# Mutating a nanobody against a DUF7024 protein

The target is a DUF7024 domain-containing protein from Mesorhizobium sp., and the sequence used here may be a single domain of it.

Target sequence: MALADEPEKFVRLTGFGAVESWGVWTDGELAMVEFEIAYGPAPTSLRLVLEPFLHAHRSEVAAELFINGTSIERRLFAARQDWKVALPPGSLLARHLTIGLRIENPASPRQLGLSSDERRLGLGLRLIELGG

The binder is a nanobody (VHH) of 115 residues.

Starting sequence: EVQLVESGGGLVQAGESLRLSCAASGSISRFYAPGWYRQPPGKQREGVAAIASSGVPFYAESVKGRFAISKANAKNTVYLQMNSLRPEDTAVYYCKVGDDDNPYWGQGTQVTVSS

Modelled complex:
């Protein structure tokens, strides 16, 4: 996973597959990245580099981004995108920040006859960065 | 090392409500990021709702506004309140706890919604 190695931040992944050299796939409809930031100023920006899992019958993946449970934007992914988001003031709640992704129609390579991979893939997370 | 006990499933009529419970025991340090999943007849298991460690809930689009996930930290229990049930909600419902590297699953509880 392409996260900065910063000691004041702790990151937890839920709803993703196994981490690979390039990043990690979402697995299923719901994925979360939780940050715990021990000290320092609250971040003001979020950057996501996301790549859709596409196949012969799907030329785009629809996903919705949430900050602390609040919907920010629904976006269509036909290719890798560099998604930059301004974080609202007060987004760091008790030193925690939760980034949610809802994938509308995740697809299994096994169900598609492409491989033995049973995960229901949506977006590949190549990079997630907090800035400020 | 974590044991999950699910309850609350059953047969109901469309429009009625059910409340599912999932109580965790054993190594309770693993009780984080609990979620509910379901497997409809003849389909793959799909995510329904999850709750972040901070308490922030997330829902699949098909259940948003009808289902509510909550947790009781003192009891290491996660709940799923299912309102306005539809025949399409018929499935075996599973709870899951733990991170993606060490997930723990319940045995499942059947929910059947008749029209």
């Amino acid at each position: 996973m392409a996260l900065a190695d910063e000691p004041e931040k702790f990151v937890r992944l839920t709803g993703f597959g196994a981490v690979e050299s390039w990043g990690v796939w979402t697995d299923g409809e719901l994925a979360m990245v939780e940050f715990e930031i021990a000290y320092g100023p609250a971040p003001t920006s979020l950057r996501l580099v996301l790549e859709p899992f596409l196949h012969a019958h799907r030329s785009e993946v629809a996903a919705e981004l949430f900050i602390n449970g609040t919907s920010i934007e629904r976006r269509l992914f036909a290719a890798r995108q560099d998604w930059k988001v301004a974080l609202p003031p007060g987004s760091l709640l008790a030193r925690h920040l939760t980034i949610g992704l809802r994938i509308e129609n995740p697809a299994s390579p096994r169900q598609l006859g492409l491989s033995s991979d049973e995960r229901r893939l949506g977006l590949g997370l190549r990079l997630i960065e907090l800035g400020g | 090392e974590v044991q999950l006990v699910e309850s609350g499933g059953g047969l109901v009529q469309a429009g009625e409500s059910l409340r599912l419970s999932c109580a965790a025991s054993g190594s309770i340090s693993r009780f984080y990021a609990p979620g509910w999943y379901r497997q409809p007849p003849g389909k793959q298991r799909e995510g329904v709702a999850a709750i972040a460690s901070s308490g922030v809930p997330f829902y699949a689009e098909s259940v948003k506004g009808r289902f509510a996930i909550s947790k009781a930290n003192a009891k290491n229990t996660v709940y799923l309140q299912m309102n306005s049930l539809r025949p399409e909600d018929t499935a075996v419902y599973y709870c899951k706890v733990g991170d993606d590297d060490n997930p723990y699953w319940g045995q499942g509880t059947q929910v059947t919604v008749s029209s």

The site spans target strands carrying Arg12, Thr14, Met32, Glu34, Phe66 and Thr98, along with nearby loops such as Gly15 to Val19. Numbering runs sequentially along each chain and follows no antibody scheme.

All structures and binding effects here are computed rather than measured. Each round mutates the baseline, the best binder so far.

## 1. Pro57Leu

Binder Pro57, in CDR2, has no lasting contact with the target. Describe the change in predicted affinity resulting from Pro57Leu.

Prediction: Affinity falls sharply, and no reliable bound pose emerges. Contacts do not explain the loss, though proline's rigid ring may position the neighbouring binder residues.

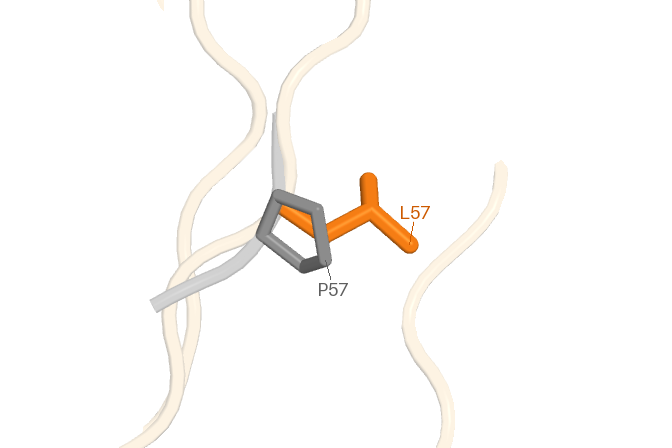
Pro57Leu is shown with the old side chain gray and the new one orange; target residues, blue in close-ups, are too distant to appear. These views use one predicted model apiece and draw its polar contacts as dashes; the text follows the consensus of the predictions, so the two can differ.

## 2. Ala52Pro

Binder Ala52, in CDR2, rests against target Glu34. Does the Ala52Pro variant represent an improvement in binding?

Prediction: No, a regression. Proline lies against target Met32 and Thr98, while binder Phe58 trades target Thr98 for Leu30. The ring may displace the loop, at a cost that new contacts with target His96 and Gly69 do not repay.

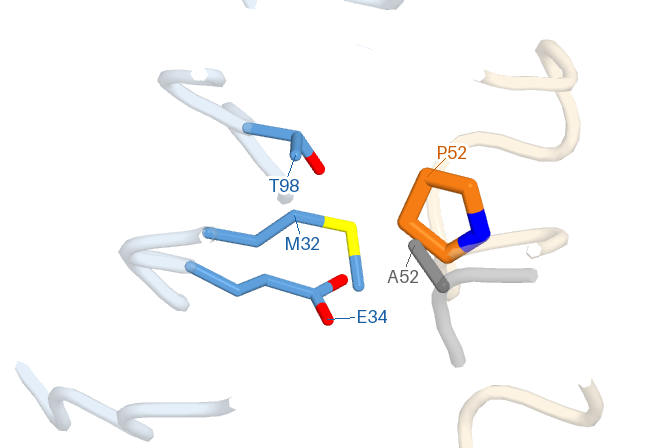
Ala52Pro is shown with target Met32, Glu34 and Thr98.

## 3. Ala52Val

Ala52Val puts a branched side chain at the same spot beside target Glu34. Does it improve complementarity at the interface?

Prediction: No, binding worsens greatly. The binder cannot be placed with confidence, perhaps because there is no room for branching so near the backbone.

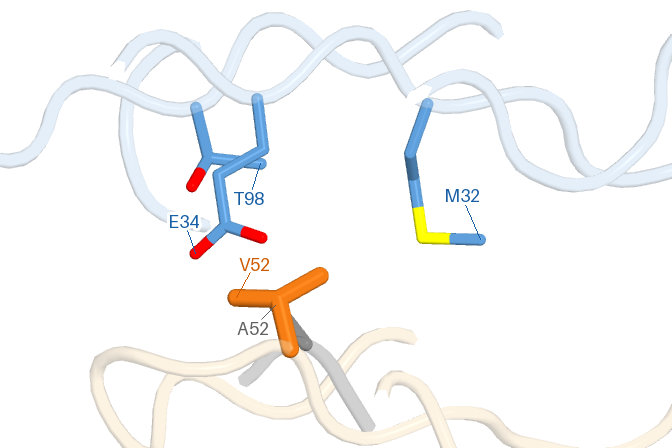
Ala52Val is shown with target Met32, Glu34 and Thr98.

## 4. Ser53Thr/Phe58Thr

In CDR2, Ser53 hydrogen-bonds to target Arg12 and Glu34, and Phe58 covers target Met32, Phe66, Gly69, Thr98 and Gly100. How does predicted affinity change with Ser53Thr/Phe58Thr?

Prediction: It falls steeply, leaving no dependable pose. A small, polar threonine probably cannot cover phenylalanine's largely hydrophobic patch, although this round does not separate the two mutations.

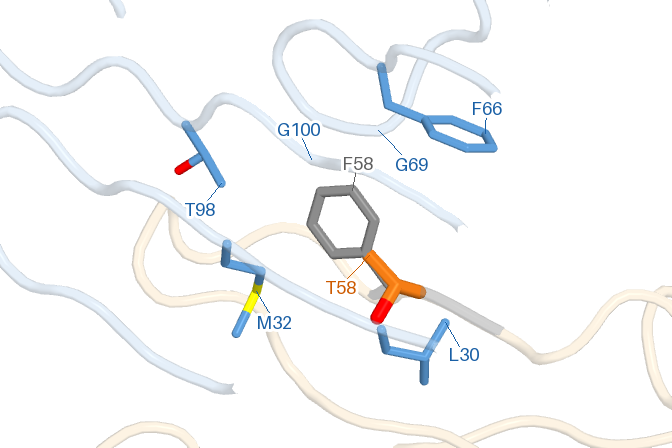
Phe58Thr, with the variant laid onto the earlier pose, is shown among target residues including Met32, Phe66 and Thr98.

## 5. Ala52Leu

Ala52Leu lengthens the side chain that meets target Glu34. Is this variant an improvement in binding?

Prediction: No, a large regression, with no convincing bound structure. Proline, valine and leucine all trail alanine, suggesting that this space suits only a small residue.

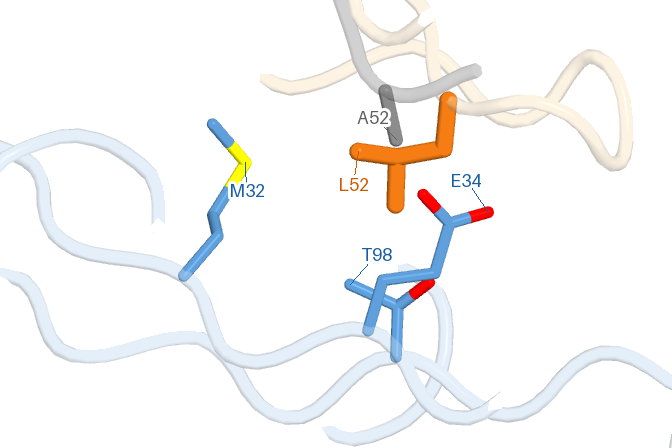
Ala52Leu is shown with target Met32, Glu34 and Thr98.

## 6. Asp100Asn

Binder Asp100, in CDR3, lies against target Thr14, Gly15 and Phe16, hydrogen-bonding to the backbone of the last two. Does Asp100Asn improve complementarity?

Prediction: Yes, binding improves, and the mutation enters the baseline. Asparagine contacts target Leu13 and Phe16, bonds to the backbone of Phe16 and Gly17, and forms a main-chain hydrogen bond with Leu13. Its neutral amide both donates and accepts hydrogen bonds, which probably suits this loop better than a charge does.

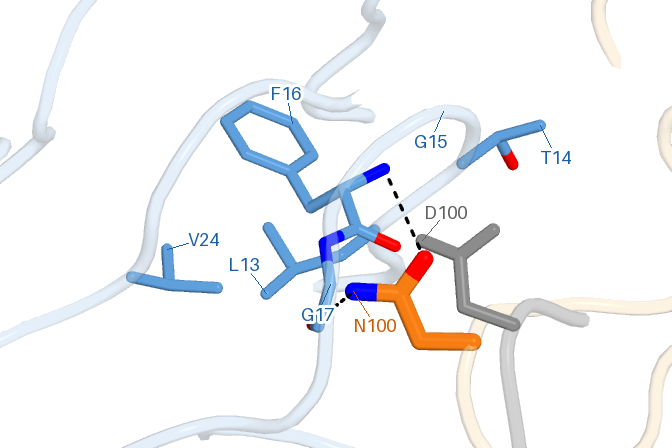
Asp100Asn is shown with target Leu13 through Gly17 and Val24.

## 7. Asp101Tyr

Binder Asp101, also in CDR3, makes no consistent target contact. Describe the effect of Asp101Tyr on predicted affinity.

Prediction: Affinity drops markedly. Tyrosine only grazes target Val19, which does not explain the drop. The mutation may disturb the shape of CDR3.

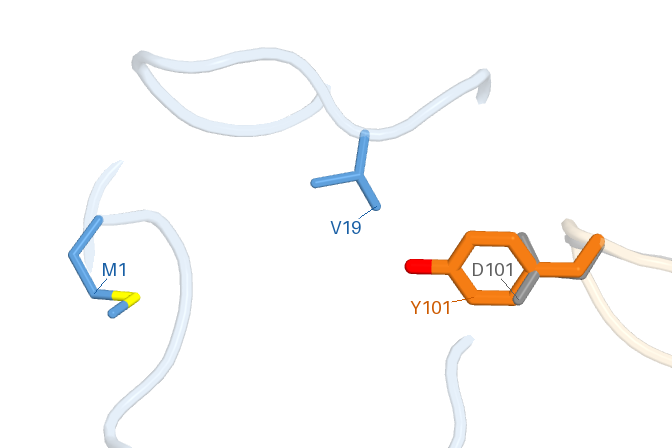
Asp101Tyr is shown with target Met1 and Val19.

## 8. Ala33Val

Binder Ala33, in CDR1, sits against target Thr14. Does the Ala33Val variant bind better?

Prediction: No, it is much worse, and its pose is uncertain. Two extra methyl groups probably crowd a close approach to the target strand.

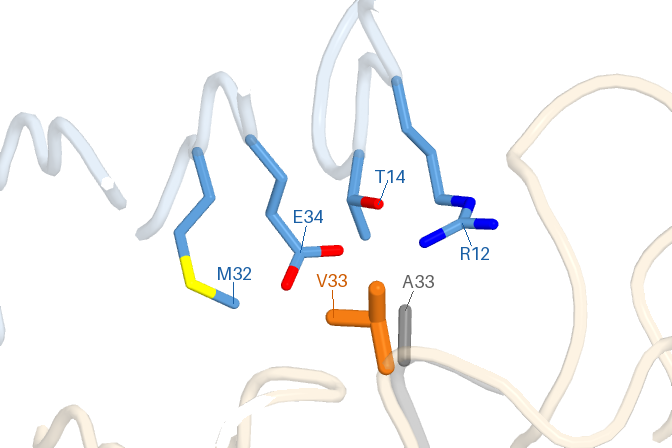
Ala33Val is shown with target Arg12, Thr14, Met32 and Glu34.

## 9. Tyr59Phe/Asn100Lys

Binder Tyr59 bonds through its backbone to target Arg102, while binder Asn100 bonds to target Leu13, Phe16 and Gly17. Does Tyr59Phe/Asn100Lys improve the fit?

Prediction: No, binding worsens considerably. Phenylalanine keeps the backbone bond, whereas lysine touches target Leu13 and Val19 but makes none of asparagine's hydrogen bonds. Their loss is the likelier cause, though neither mutation is tested alone.

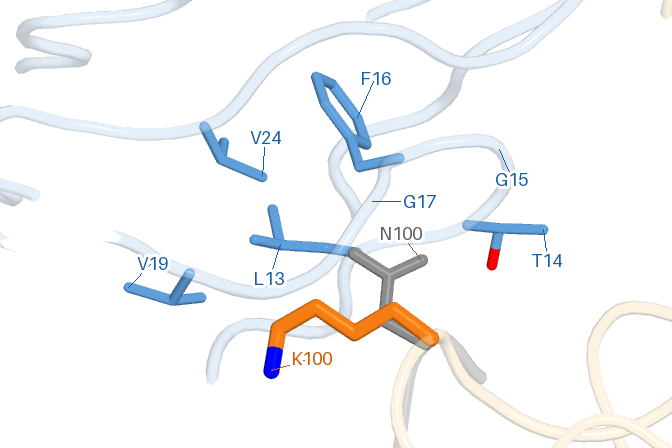
Asn100Lys is shown with target Leu13 through Gly17, Val19 and Val24.

## 10. Phe58Leu

In the baseline, binder Phe58 contacts target Met32, Phe66, Thr98 and Gly100. Describe the change in predicted affinity resulting from Phe58Leu.

Prediction: Affinity rises substantially, and the mutation is kept. Leucine nestles among target Leu30, Met32 and Phe66. Target Thr98 gains a hydrogen bond from binder Ser54 and contact with binder Val56, although binder Asn100 loses its main-chain bond to target Leu13. Leucine may keep the patch covered while letting CDR2 settle more snugly.

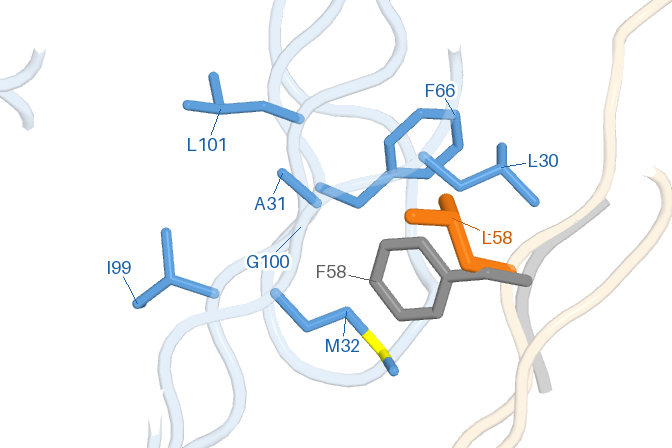
Phe58Leu is shown among target residues including Leu30, Met32, Phe66 and Gly100.

## 11. Tyr32Gly/Ala50Val

Tyr32 in CDR1 leans on target Arg12, and Ala50 in CDR2 scarcely reaches target Leu30 and Met32. Does the Tyr32Gly/Ala50Val variant represent an improvement in binding?

Prediction: Yes, an improvement, and both mutations join the baseline. Valine presses against target Leu30 and Met32, while glycine only brushes target Arg12, Thr14 and Glu34. Binder Ala33 gains a backbone hydrogen bond to target Thr14, and binder Leu58 reaches target Gly100. Fuller hydrophobic packing, a more pliable CDR1 or both could be responsible.

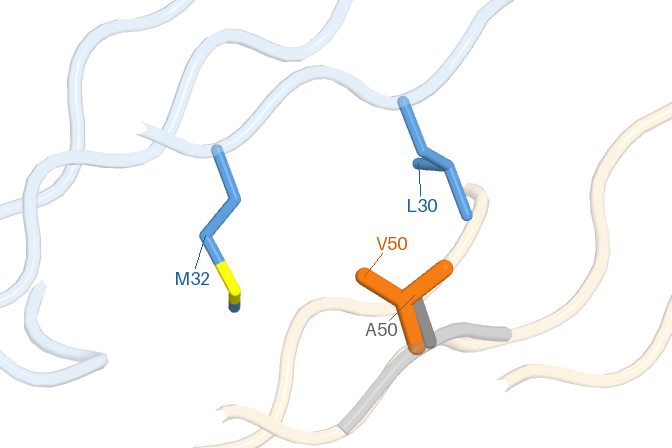
Ala50Val is shown with target Leu30 and Met32.

## 12. Ser29Asp

Binder Ser29, in CDR1, makes only glancing contact with target Arg12. Does Ser29Asp improve complementarity?

Prediction: Yes, binding improves, and the mutation carries forward. The contact remains marginal, so packing does not explain the gain. Longer-range attraction between aspartate and the arginine is one possibility.

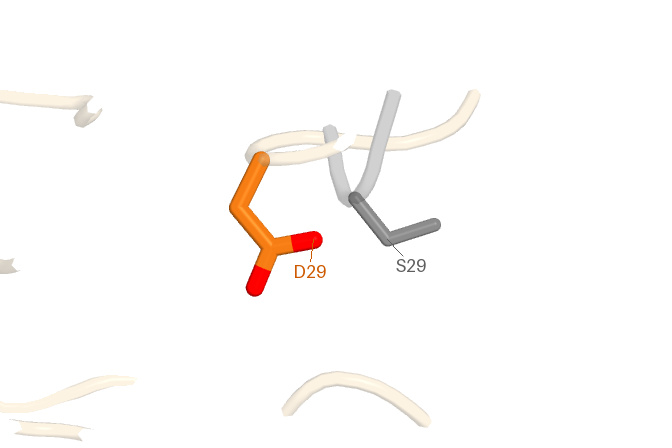
Ser29Asp is shown with no target residue near enough to draw.

## 13. Ser53Lys/Val56Thr

Binder Ser53 now makes a backbone hydrogen bond to target Glu34, and binder Val56 rests on target Asn68 and Thr98. What does Ser53Lys/Val56Thr do to predicted affinity?

Prediction: Affinity holds about steady, and the baseline stays. Lysine keeps the backbone bond and forms a salt bridge with target Glu36, but also lies against the positive target Arg12, so attraction and repulsion may cancel. Threonine preserves valine's contacts.

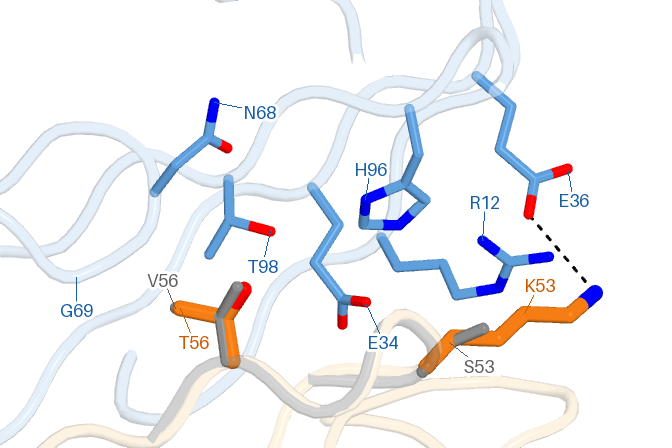
Ser53Lys/Val56Thr is shown among target residues including Arg12, Glu34, Glu36, Asn68 and Thr98.

## 14. Val50Ile

Binder Val50 contacts target Met32 in the current baseline. Is the Val50Ile variant an improvement?

Prediction: No; binding is neither clearly better nor worse, so valine stays. Isoleucine reaches target Thr14 and Leu30 as well as Met32, but valine may already supply most of the useful packing.

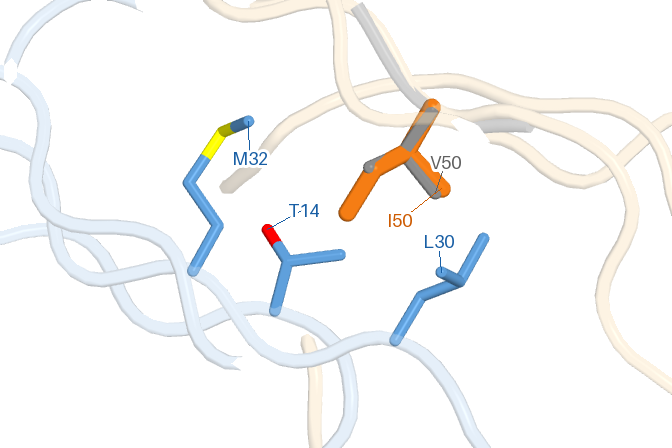
Val50Ile is shown with target Thr14, Leu30 and Met32.

## 15. Ser53Thr

Binder Ser53 holds target Glu34 through a backbone hydrogen bond. Does Ser53Thr alone improve complementarity?

Prediction: No, binding is essentially unchanged, and serine stays. Threonine keeps that bond and adds another to Glu34, without evident benefit. This tolerance points to Phe58Thr as the problem in round 4, although the baseline has since changed.

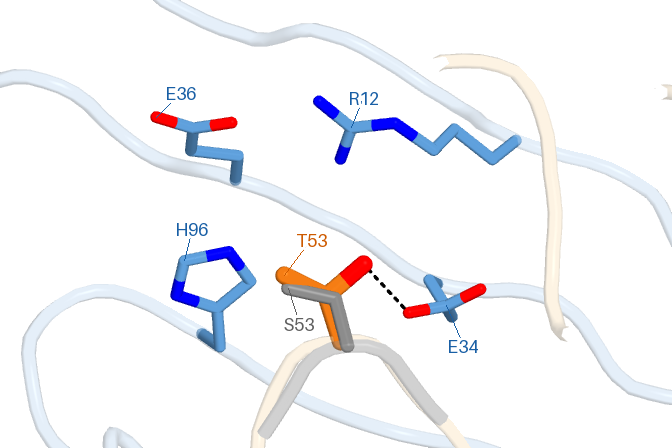
Ser53Thr is shown with target Arg12, Glu34, Glu36 and His96.

## 16. Gly32Asp

Binder Gly32 lightly touches target Arg12, Leu13, Thr14 and Glu34. Does the Gly32Asp variant represent an improvement in binding?

Prediction: No, a regression. Aspartate forms a salt bridge with target Arg12, and CDR2 gains some contacts. However, binder Ala33 loses its backbone bond to target Thr14, and binder Ala52 loses contact with target Thr98. The new side chain may pull CDR1 out of position, costing more than the salt bridge returns.

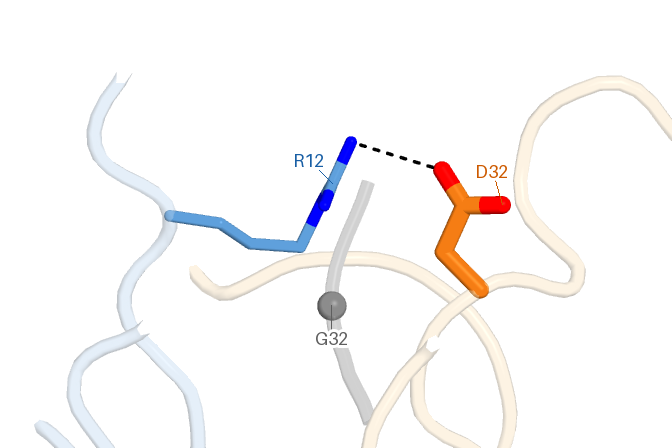
Gly32Asp is shown with target Arg12, the old binder laid onto the new pose.

## The resulting design

The best design carries Ser29Asp/Tyr32Gly/Ala50Val/Phe58Leu/Asp100Asn. It is predicted to bind far better than the starting nanobody, with a confidently modelled interface.

Final sequence: EVQLVESGGGLVQAGESLRLSCAASGSIDRFGAPGWYRQPPGKQREGVAVIASSGVPLYAESVKGRFAISKANAKNTVYLQMNSLRPEDTAVYYCKVGDNDNPYWGQGTQVTVSS

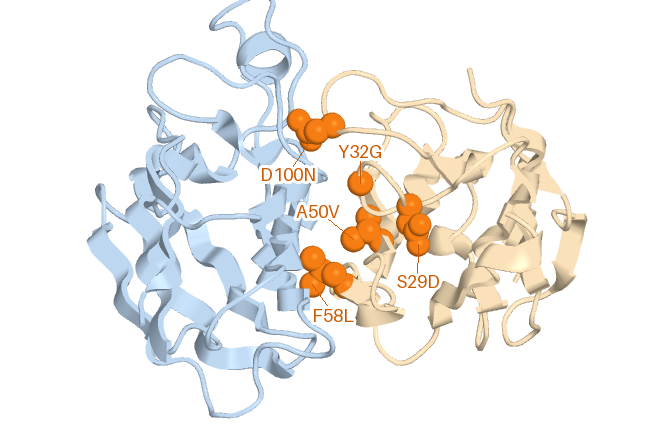
The final complex shows the target in pale blue, the binder in pale orange and the mutated side chains as orange spheres.

## What this target wants

The predictions favor medium-sized aliphatic side chains over the target's Leu30, Met32 and Phe66 patch: leucine at binder position 58, and valine or isoleucine at 50. At binder position 100 they favor asparagine, whose amide can bond to the backbone of target Gly15 to Gly17.

Where the binder approaches the target strands, the predictions favor alanine at 33 and 52, and glycine over aspartate at 32. Aspartate at 29 helps, possibly by attracting target Arg12. Backbone hydrogen bonds also support the modelled interface, linking binder Ala33, Arg45, Gly47, Ser53 and Tyr59 to target Thr14, Arg120, Glu29, Glu34 and Arg102, respectively. Binder positions 53 and 56 appear to tolerate some variation.

The predictions argue against enlarging binder Ala33 or Ala52, and against Pro57Leu and Asp101Tyr, even though those two positions have little direct contact. Threonine at 58 and lysine at 100 are suspect, although each is tried only with another mutation. An added salt bridge is no assurance of better predicted binding when it comes with a nearby like charge or a lost backbone bond.